Side-chain replacements in a minibinder against a DUF4180 domain protein

The surface covered by the binder centers on one target helix, which carries two aspartates followed by glycines, alanines and a tryptophan, and extends to a neighboring tyrosine and histidine. The target is a DUF4180 domain-containing protein from Actinomycetota, possibly a single domain of it. All structures and binding effects here are model predictions, and experiments might show otherwise.

Target sequence: MDTGTRVEDRHGLRLLRLDGRTTVVATSDDVSDLVGGAWAAGADVVVVPVEGVAPAFFDLRSGLAGDVLQKVTNYHVVLAVLGDVSALTAASTSLRDLVRETDRGVHAWFVPDDAALDERLQRLAASRAARG

Starting binder sequence: MSERLERYIRRLSERIRERAERNGTRIDREAFDEVLAVAEEYRRNPEEAERLFRRIRDMLLDILAAV

In silico complex, binder last:
């Protein structure tokens, strides 16, 4: 837990929230750091502001988005990208398709604001309580 | 001081054990022994701390993924 990272609890879930003042998802190694940090902190969800995600993530030719999604799935971590991506999805059909597909998944969320984040957190918490 | 690393290893080890117990899966004990060996190298080589930390992180994540 370092500068620019906050831990908060909502709905019985622990969030590792980054502030996005620096790019925190720029390489596959950065994702390994986030995942390891989440597990070390006991966090259920890592929240990254869209400002903290390198532009290469949104250019699907870079492969970064694929690397990120594979790692969060493999290591059983939820990654929530917080912020408005509508301009990016308007400019890229492949990104729009990716966002739509991840919305059906479990390990990655694109949420435009805190209200949407809270709604997804409530769904995750309910799902875990039912698994009991 | 390697307190950060020791805490990191302890916490991930706890999560791995909890998950393996919940899933009824086996923990790769040989891989854990290797983690401890690299942690010893870390203590003796503080000038390589970042590289060795990343190696330990990746080894623990691989163990976690298998349980």
């Amino acid at each position: 837990m370092d500068t620019g990272t906050r831990v908060e609890d909502r709905h019985g879930l622990r969030l590792l929230r980054l502030d996005g003042r620096t790019t925190v998802v720029a390489t596959s190694d950065d994702v390994s750091d986030l995942v390891g940090g989440a597990w070390a902190a006991g966090a259920d969800v890592v929240v990254v502001p869209v400002e903290g995600v390198a532009p290469a993530f949104f250019d699907l030719r870079s492969g970064l988005a694929g690397d990120v999604l594979q790692k969060v799935t493999n290591y059983h971590v939820v990654l929530a990208v917080l912020g408005d991506v509508s301009a990016l999805t308007a400019a890229s059909t492949s990104l729009r398709d990716l966002v739509r597909e991840t919305d059906r998944g479990v390990h990655a969320w694109f949420v435009p604001d805190d209200a949407a984040l809270d709604e997804r957190l409530q769904r995750l918490a309910a799902s875990r309580a039912a698994r009991g | 001081m390697s307190e950060r690393l020791e805490r990191y290893i302890r916490r991930l080890s706890e999560r791995i054990r909890e998950r393996a117990e919940r899933n009824g899966t086996r923990i790769d004990r040989e891989a854990f022994d290797e983690v401890l060996a690299v942690a010893e190298e870390y203590r003796r080589n503080p000038e390589e701390a970042e590289r060795l930390f990343r190696r330990i992180r990746d080894m623990l994540l691989d163990i976690l993924a298998a349980v």

The 67-residue binder has three helices. Helix 1 lies against target G36, W39 and A40 and reaches H76. Helix 3 runs from target D29 and D33 past S32 to Y75. Each step makes replacements in the incumbent, the best design so far, and is judged against it.

Step 1. The replacement is L61F, and the predicted outcome is a large loss of affinity. Binder L61, in helix 3, nestles against target S32, V35 and Y75. With phenylalanine, no reliable bound arrangement emerges. A rigid ring probably fits poorly in a space that suits the smaller, branched leucine. The starting design remains the incumbent.

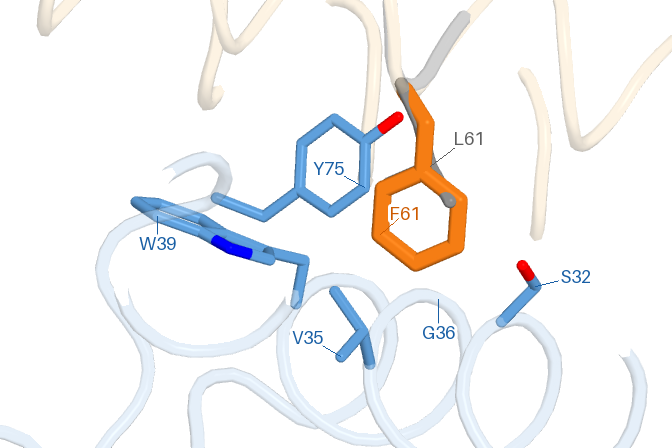
L61F overlaid on the earlier design's pose near target S32, V35 and Y75, with the old side chain gray, the new one orange and target residues blue. Dashes in these pictures mark polar contacts in a single prediction; the text counts only contacts that most of the models share.

Step 2. One would expect the Y8W and R15D variant to bind far more weakly than the incumbent. In helix 1, binder Y8 covers target G36 and A40, while binder R15 rests on target W39 and hydrogen-bonds to its backbone. The variant has no dependable placement and is dropped. Tryptophan may be too bulky, and aspartate cannot ordinarily donate a hydrogen bond, but the two effects cannot be separated.

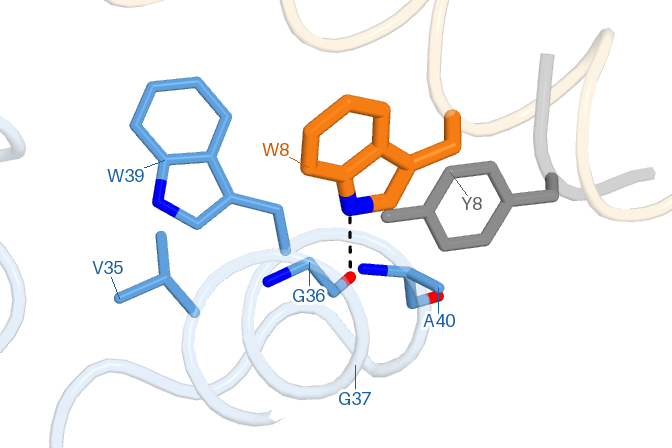
Y8W beside target G36, G37, W39 and A40.

Step 3. Once R54F is made, the binder is predicted to grip the target much more loosely. Binder R54, in helix 3, forms a salt bridge with target D29, and without it the position of the binder becomes uncertain. Phenylalanine offers a carboxylate neither charge nor hydrogen bonds, which plausibly accounts for the loss. R54 stays.

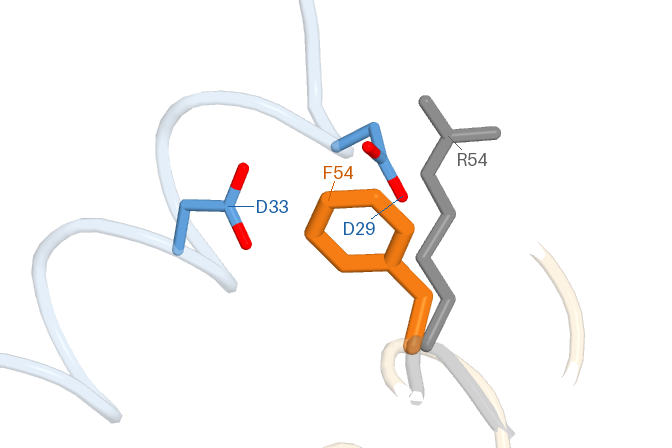
R54F overlaid on the earlier design's pose near target D29 and D33.

Step 4. With A65L, the binder may well bind more avidly, according to the prediction. Near the end of helix 3, alanine touches only target Y75, whereas leucine reaches N74 as well. Elsewhere, binder R57 gains a hydrogen bond to the backbone of target D29, and the binder L61 backbone gains one to target Y75. Packing loosens between binder R19 and target H76, and between binder L61 and target V35. Broader nonpolar coverage around the tyrosine is the likely benefit, and this variant becomes the incumbent.

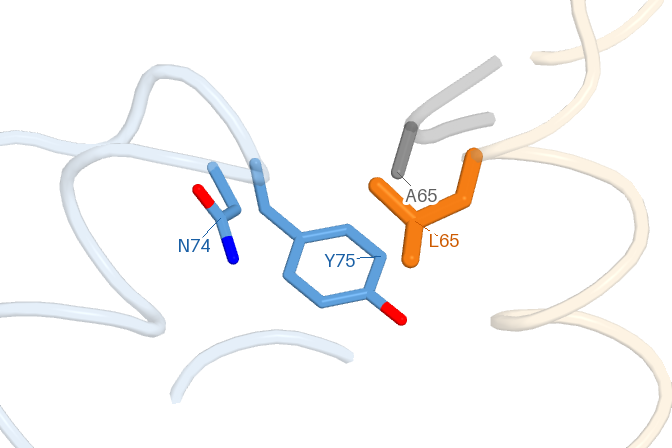
A65L beside target N74 and Y75.

Step 5. Should the binder carry R15N, its computed affinity rises. Asparagine keeps the hydrogen bond from helix 1 to the backbone of target W39 but gives up arginine's packing on that residue. The bond from the binder L61 backbone to target Y75 also disappears. These contacts do not explain the gain, although a shorter side chain may pay less for being held in place. N15 is carried forward.

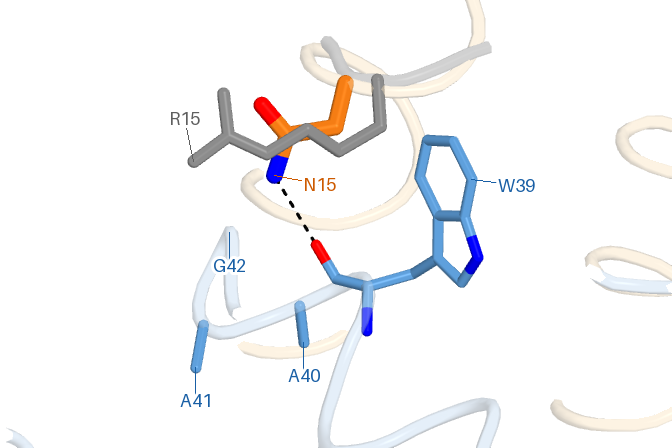
R15N beside target W39, A40, A41 and G42.

Step 6. After L12F, predicted binding improves. Binder L12, in helix 1, lies against target W39 and A40, and phenylalanine keeps both contacts while extending over G36. Glycine has no side chain, so it leaves a shallow opening on the target helix that a flat ring can plausibly cover. F12 joins the incumbent.

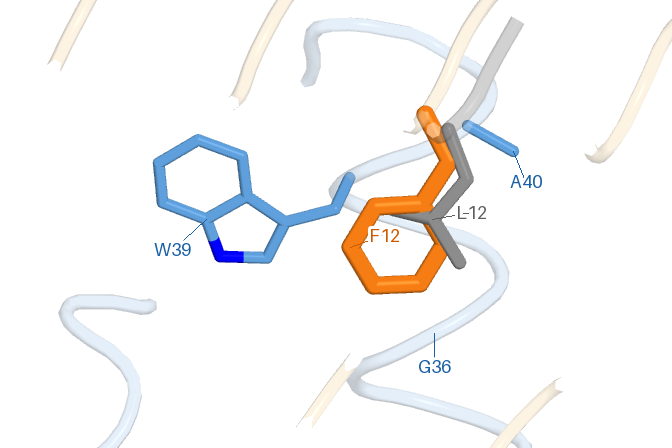
L12F beside target G36, W39 and A40.

Step 7. For N15F with R19H, the predicted outcome is a large loss of affinity. In the incumbent, binder N15 now touches target W39 as well as bonding to its backbone. Binder R19, one turn along helix 1, lies against target W39 and H76 and hydrogen-bonds to the histidine. The variant finds no convincing position and is discarded. Phenylalanine has no side-chain donor and histidine lacks arginine's reach, so either could be responsible.

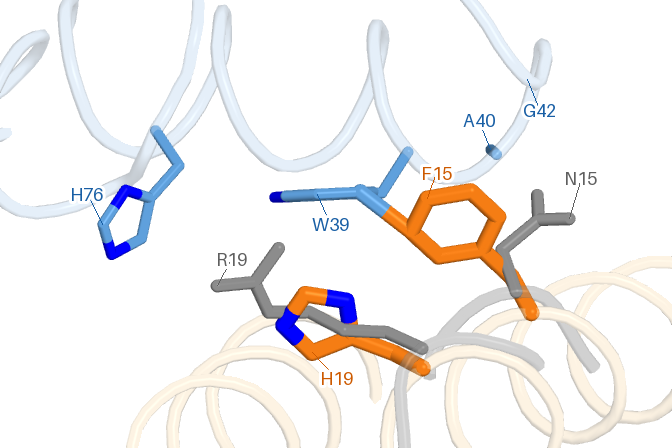
N15F and R19H beside target W39, A40, G42 and H76.

Step 8. The L64Y variant would be expected to bind far more weakly than the incumbent. Binder L64, in helix 3, sits against the aromatic residues W39 and Y75 of the target. With tyrosine, the modelled complex is no longer trustworthy, perhaps because the space beside these rings cannot take another large side chain. Leucine is retained.

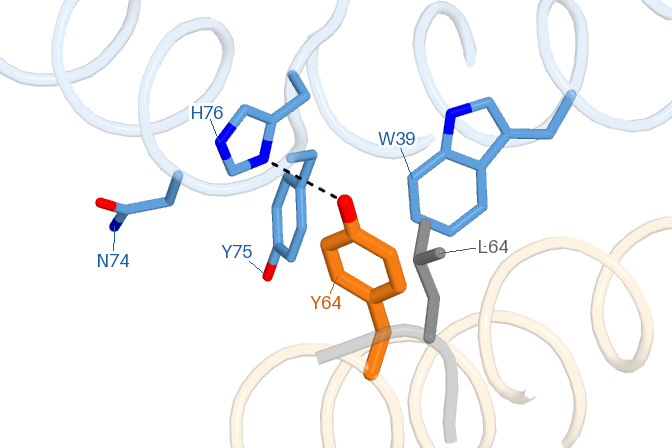
L64Y beside target W39, N74, Y75 and H76.

Step 9. Once N15R and F32L are made, the predicted grip is looser than the incumbent's. The restored arginine touches target W39 and G42 but lacks asparagine's hydrogen bond to the W39 backbone. Binder position 32, in helix 2, has no lasting target contact with either side chain. The result agrees with the preference for asparagine in step 5, though F32L could also affect the binder's own packing. Neither replacement is kept.

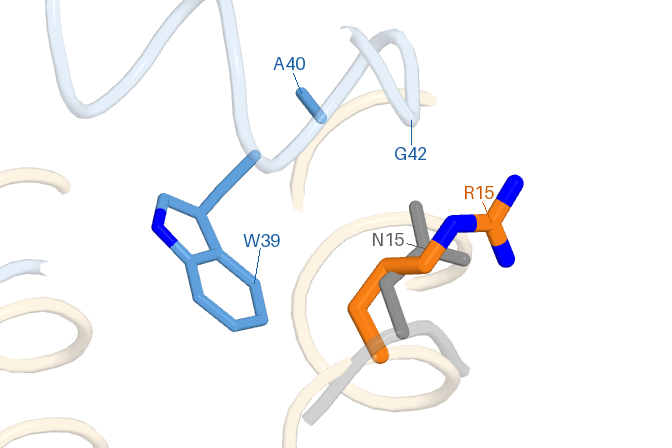
N15R beside target W39, A40 and G42.

Step 10. With M1S and E50R, the binder may well bind more avidly, as modelled. Binder E50, in helix 3, has no persistent target contact, whereas arginine forms salt bridges with target D29 and D33. Neither residue at the binder's N terminus engages the target. Reversing a negative charge near two aspartates is a reasonable explanation, but it is not tested apart from M1S. Both replacements enter the incumbent.

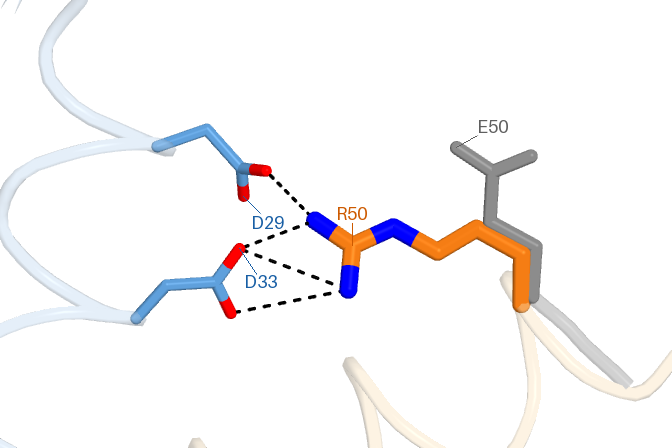
E50R beside target D29 and D33.

Step 11. Should the binder carry F12M and L65A, its predicted affinity falls. Methionine touches the same target residues as phenylalanine, G36, W39 and A40, although a flexible chain may cover them less well than a ring. Alanine keeps target Y75 but loses N74, undoing step 4. Either change could contribute, and the incumbent stands.

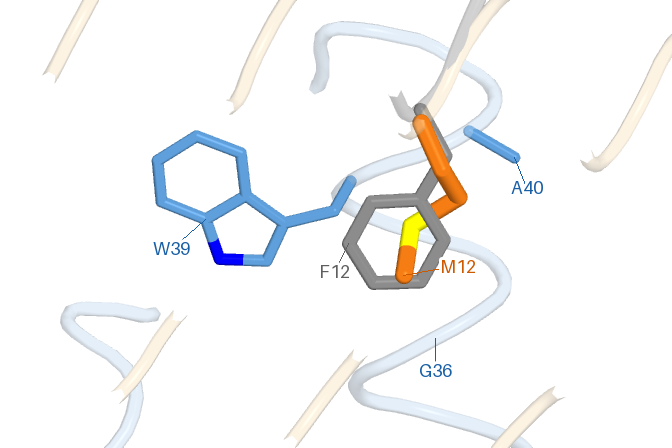
F12M beside target G36, W39 and A40.

Step 12. After R4K and L64R, computed binding deteriorates sharply. Binder R4, early in helix 1, only grazes target D2, and lysine lies against target M1 instead. Arginine at binder position 64 retains target W39 but loses Y75. A long, charged side chain in this aromatic region seems the likelier cause, though R4K cannot be excluded. Both are rejected.

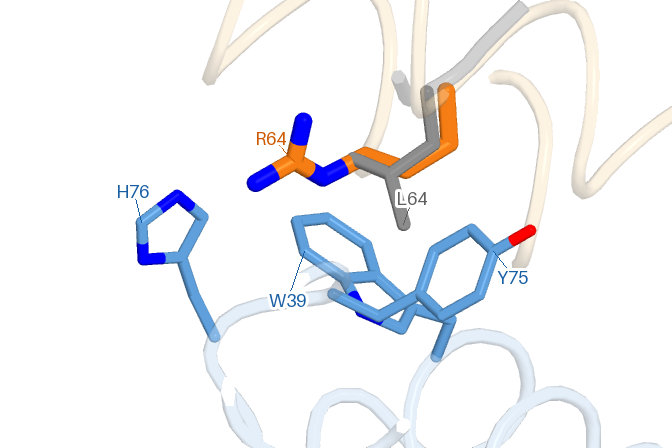
L64R beside target W39, Y75 and H76.

Step 13. For L64A, the predicted outcome is essentially no change in affinity. Alanine keeps target W39 and loses Y75, while binder I16 comes into contact with W39. Binder N15 no longer packs against that tryptophan, and binder R19 loses both its packing and its hydrogen bond with target H76. Losing the Y75 contact is evidently tolerable, which suggests that bulk or charge is the problem with the other replacements at position 64. With no gain, the incumbent keeps L64.

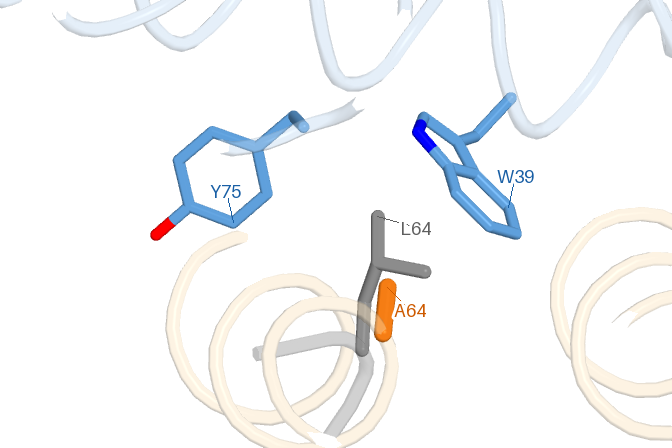
L64A beside target W39 and Y75.

Step 14. One would expect the F12Q and L61M variant to bind much more weakly. Binder F12 covers target G36, W39 and A40, and binder L61 lies against target S32 and Y75. With both replaced, the binder cannot be placed with any assurance. Glutamine puts a polar amide over a nonpolar patch, and methionine lacks leucine's branched shape, but their shares in the loss are unknown. The pair is dropped.

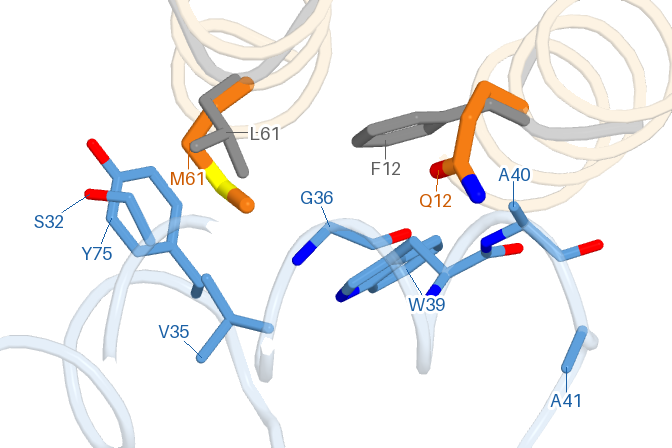
L61M and F12Q overlaid on the earlier design's pose near target S32, G36, W39, A40 and Y75.

Step 15. Once F53R is made, the binder is predicted to grip about as tightly as the incumbent. Binder F53, in helix 3, only brushes target D33, and arginine makes no stable contact. Binder R50 meanwhile loses its salt bridges to target D29 and D33. Further positive charge thus brings no apparent benefit, and those particular bridges may matter less than step 10 suggests. F53 stays.

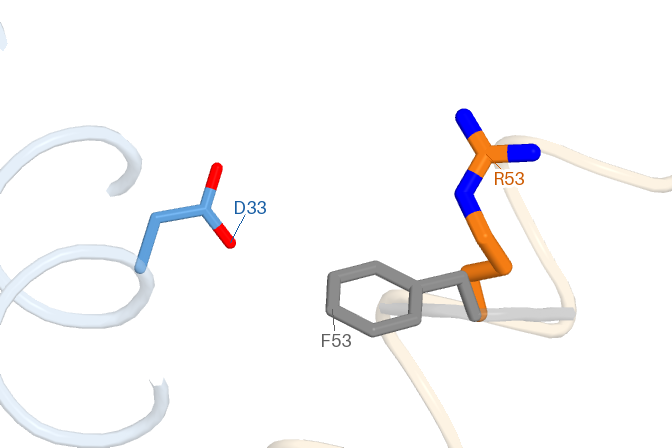
F53R beside target D33.

Step 16. With Y8H and R50P, the binder may well bind far less avidly, on the computed evidence. The smaller histidine keeps target A40 but no longer covers G36. Proline forfeits the salt bridges to target D29 and D33 and may also distort helix 3. Since those bridges vanish harmlessly in step 15, distortion or the reduced coverage by helix 1 could matter more. Neither replacement is adopted.

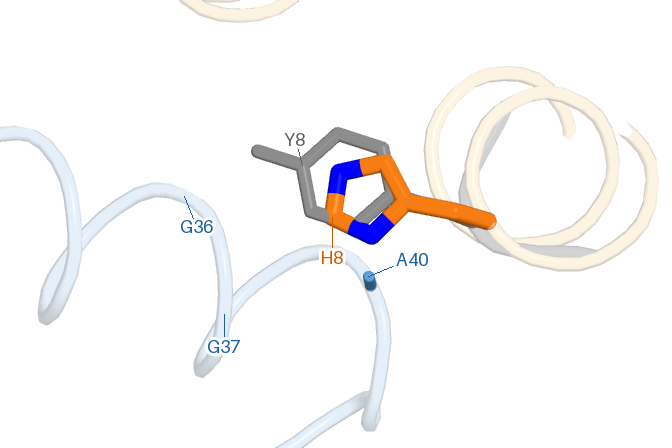
Y8H beside target G36, G37 and A40.

Step 17. Should the binder carry R57I, its predicted affinity falls steeply. Binder R57, in helix 3, forms salt bridges with target D29 and D33 and rests on S32. The isoleucine variant yields no credible complex, presumably because a short, nonpolar side chain cannot pair with either carboxylate. R57 is retained.

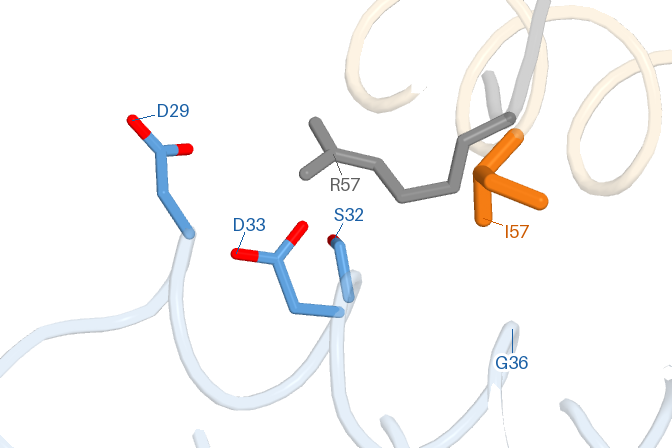
R57I beside target D29, S32, D33 and G36.

Step 18. After R19Q, modelled binding deteriorates greatly. Binder R19 spans target W39 and H76 and hydrogen-bonds to the latter, and with glutamine the binding position is unresolved. Glutamine can form hydrogen bonds but is shorter and uncharged. Because the H76 contacts are dispensable in step 13, arginine's charge or its packing against W39 may be what counts. The incumbent is unchanged.

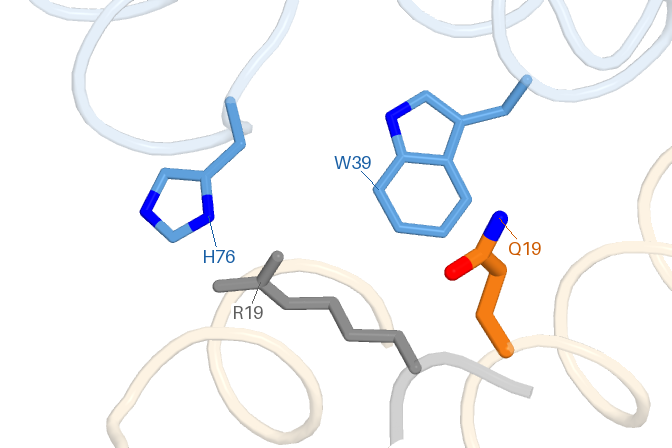
R19Q beside target W39 and H76.

The best design overall is the incumbent from step 10, carrying M1S, L12F, R15N, E50R and A65L. It is predicted to bind far better than the starting design, and its interface is modelled with confidence. Binder R11 also hydrogen-bonds to the backbone of target A40 and A41, though it lies near the like-charged target R14.

Final binder sequence: SSERLERYIRRFSENIRERAERNGTRIDREAFDEVLAVAEEYRRNPEEARRLFRRIRDMLLDILLAV

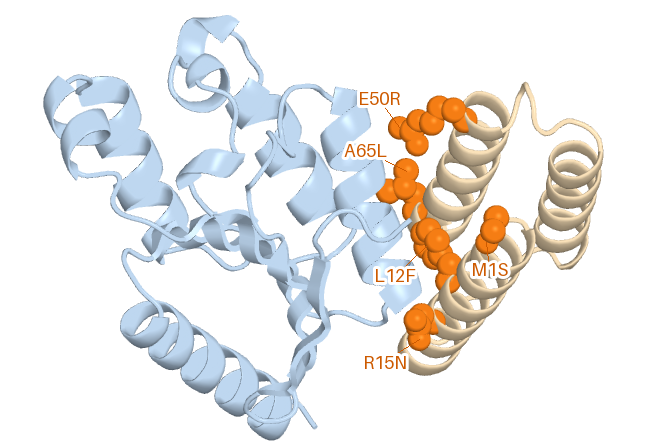
The final complex, with the target pale blue, the binder pale orange and side chains that differ from the start shown as orange spheres.

Opposite target D29 and D33, the predictions favor arginines on binder helix 3. R54 and R57 each suffer a large predicted loss when replaced by a nonpolar residue. Arginine is also favored over glutamate at position 50, with less certainty, while another at 53 adds nothing.

Over target G36, W39 and A40, they favor a flat aromatic side chain, phenylalanine, at binder position 12. Tyrosine remains at 8, although its alternatives are tested only in pairs. The target W39 backbone is best served by the compact donor asparagine at binder position 15, with a long arginine at 19 reaching toward target H76.

Around target S32, N74 and Y75, the predictions favor aliphatic side chains on the binder: leucine at 61 and 65, and leucine or alanine at 64. The replacements to avoid are aromatic rings at 61 or 64, nonpolar residues at 54 or 57, and glutamine at 19. On the weaker evidence of paired replacements, the same applies to a charge at 64, a polar residue at 12, aspartate or phenylalanine at 15, and proline at 50.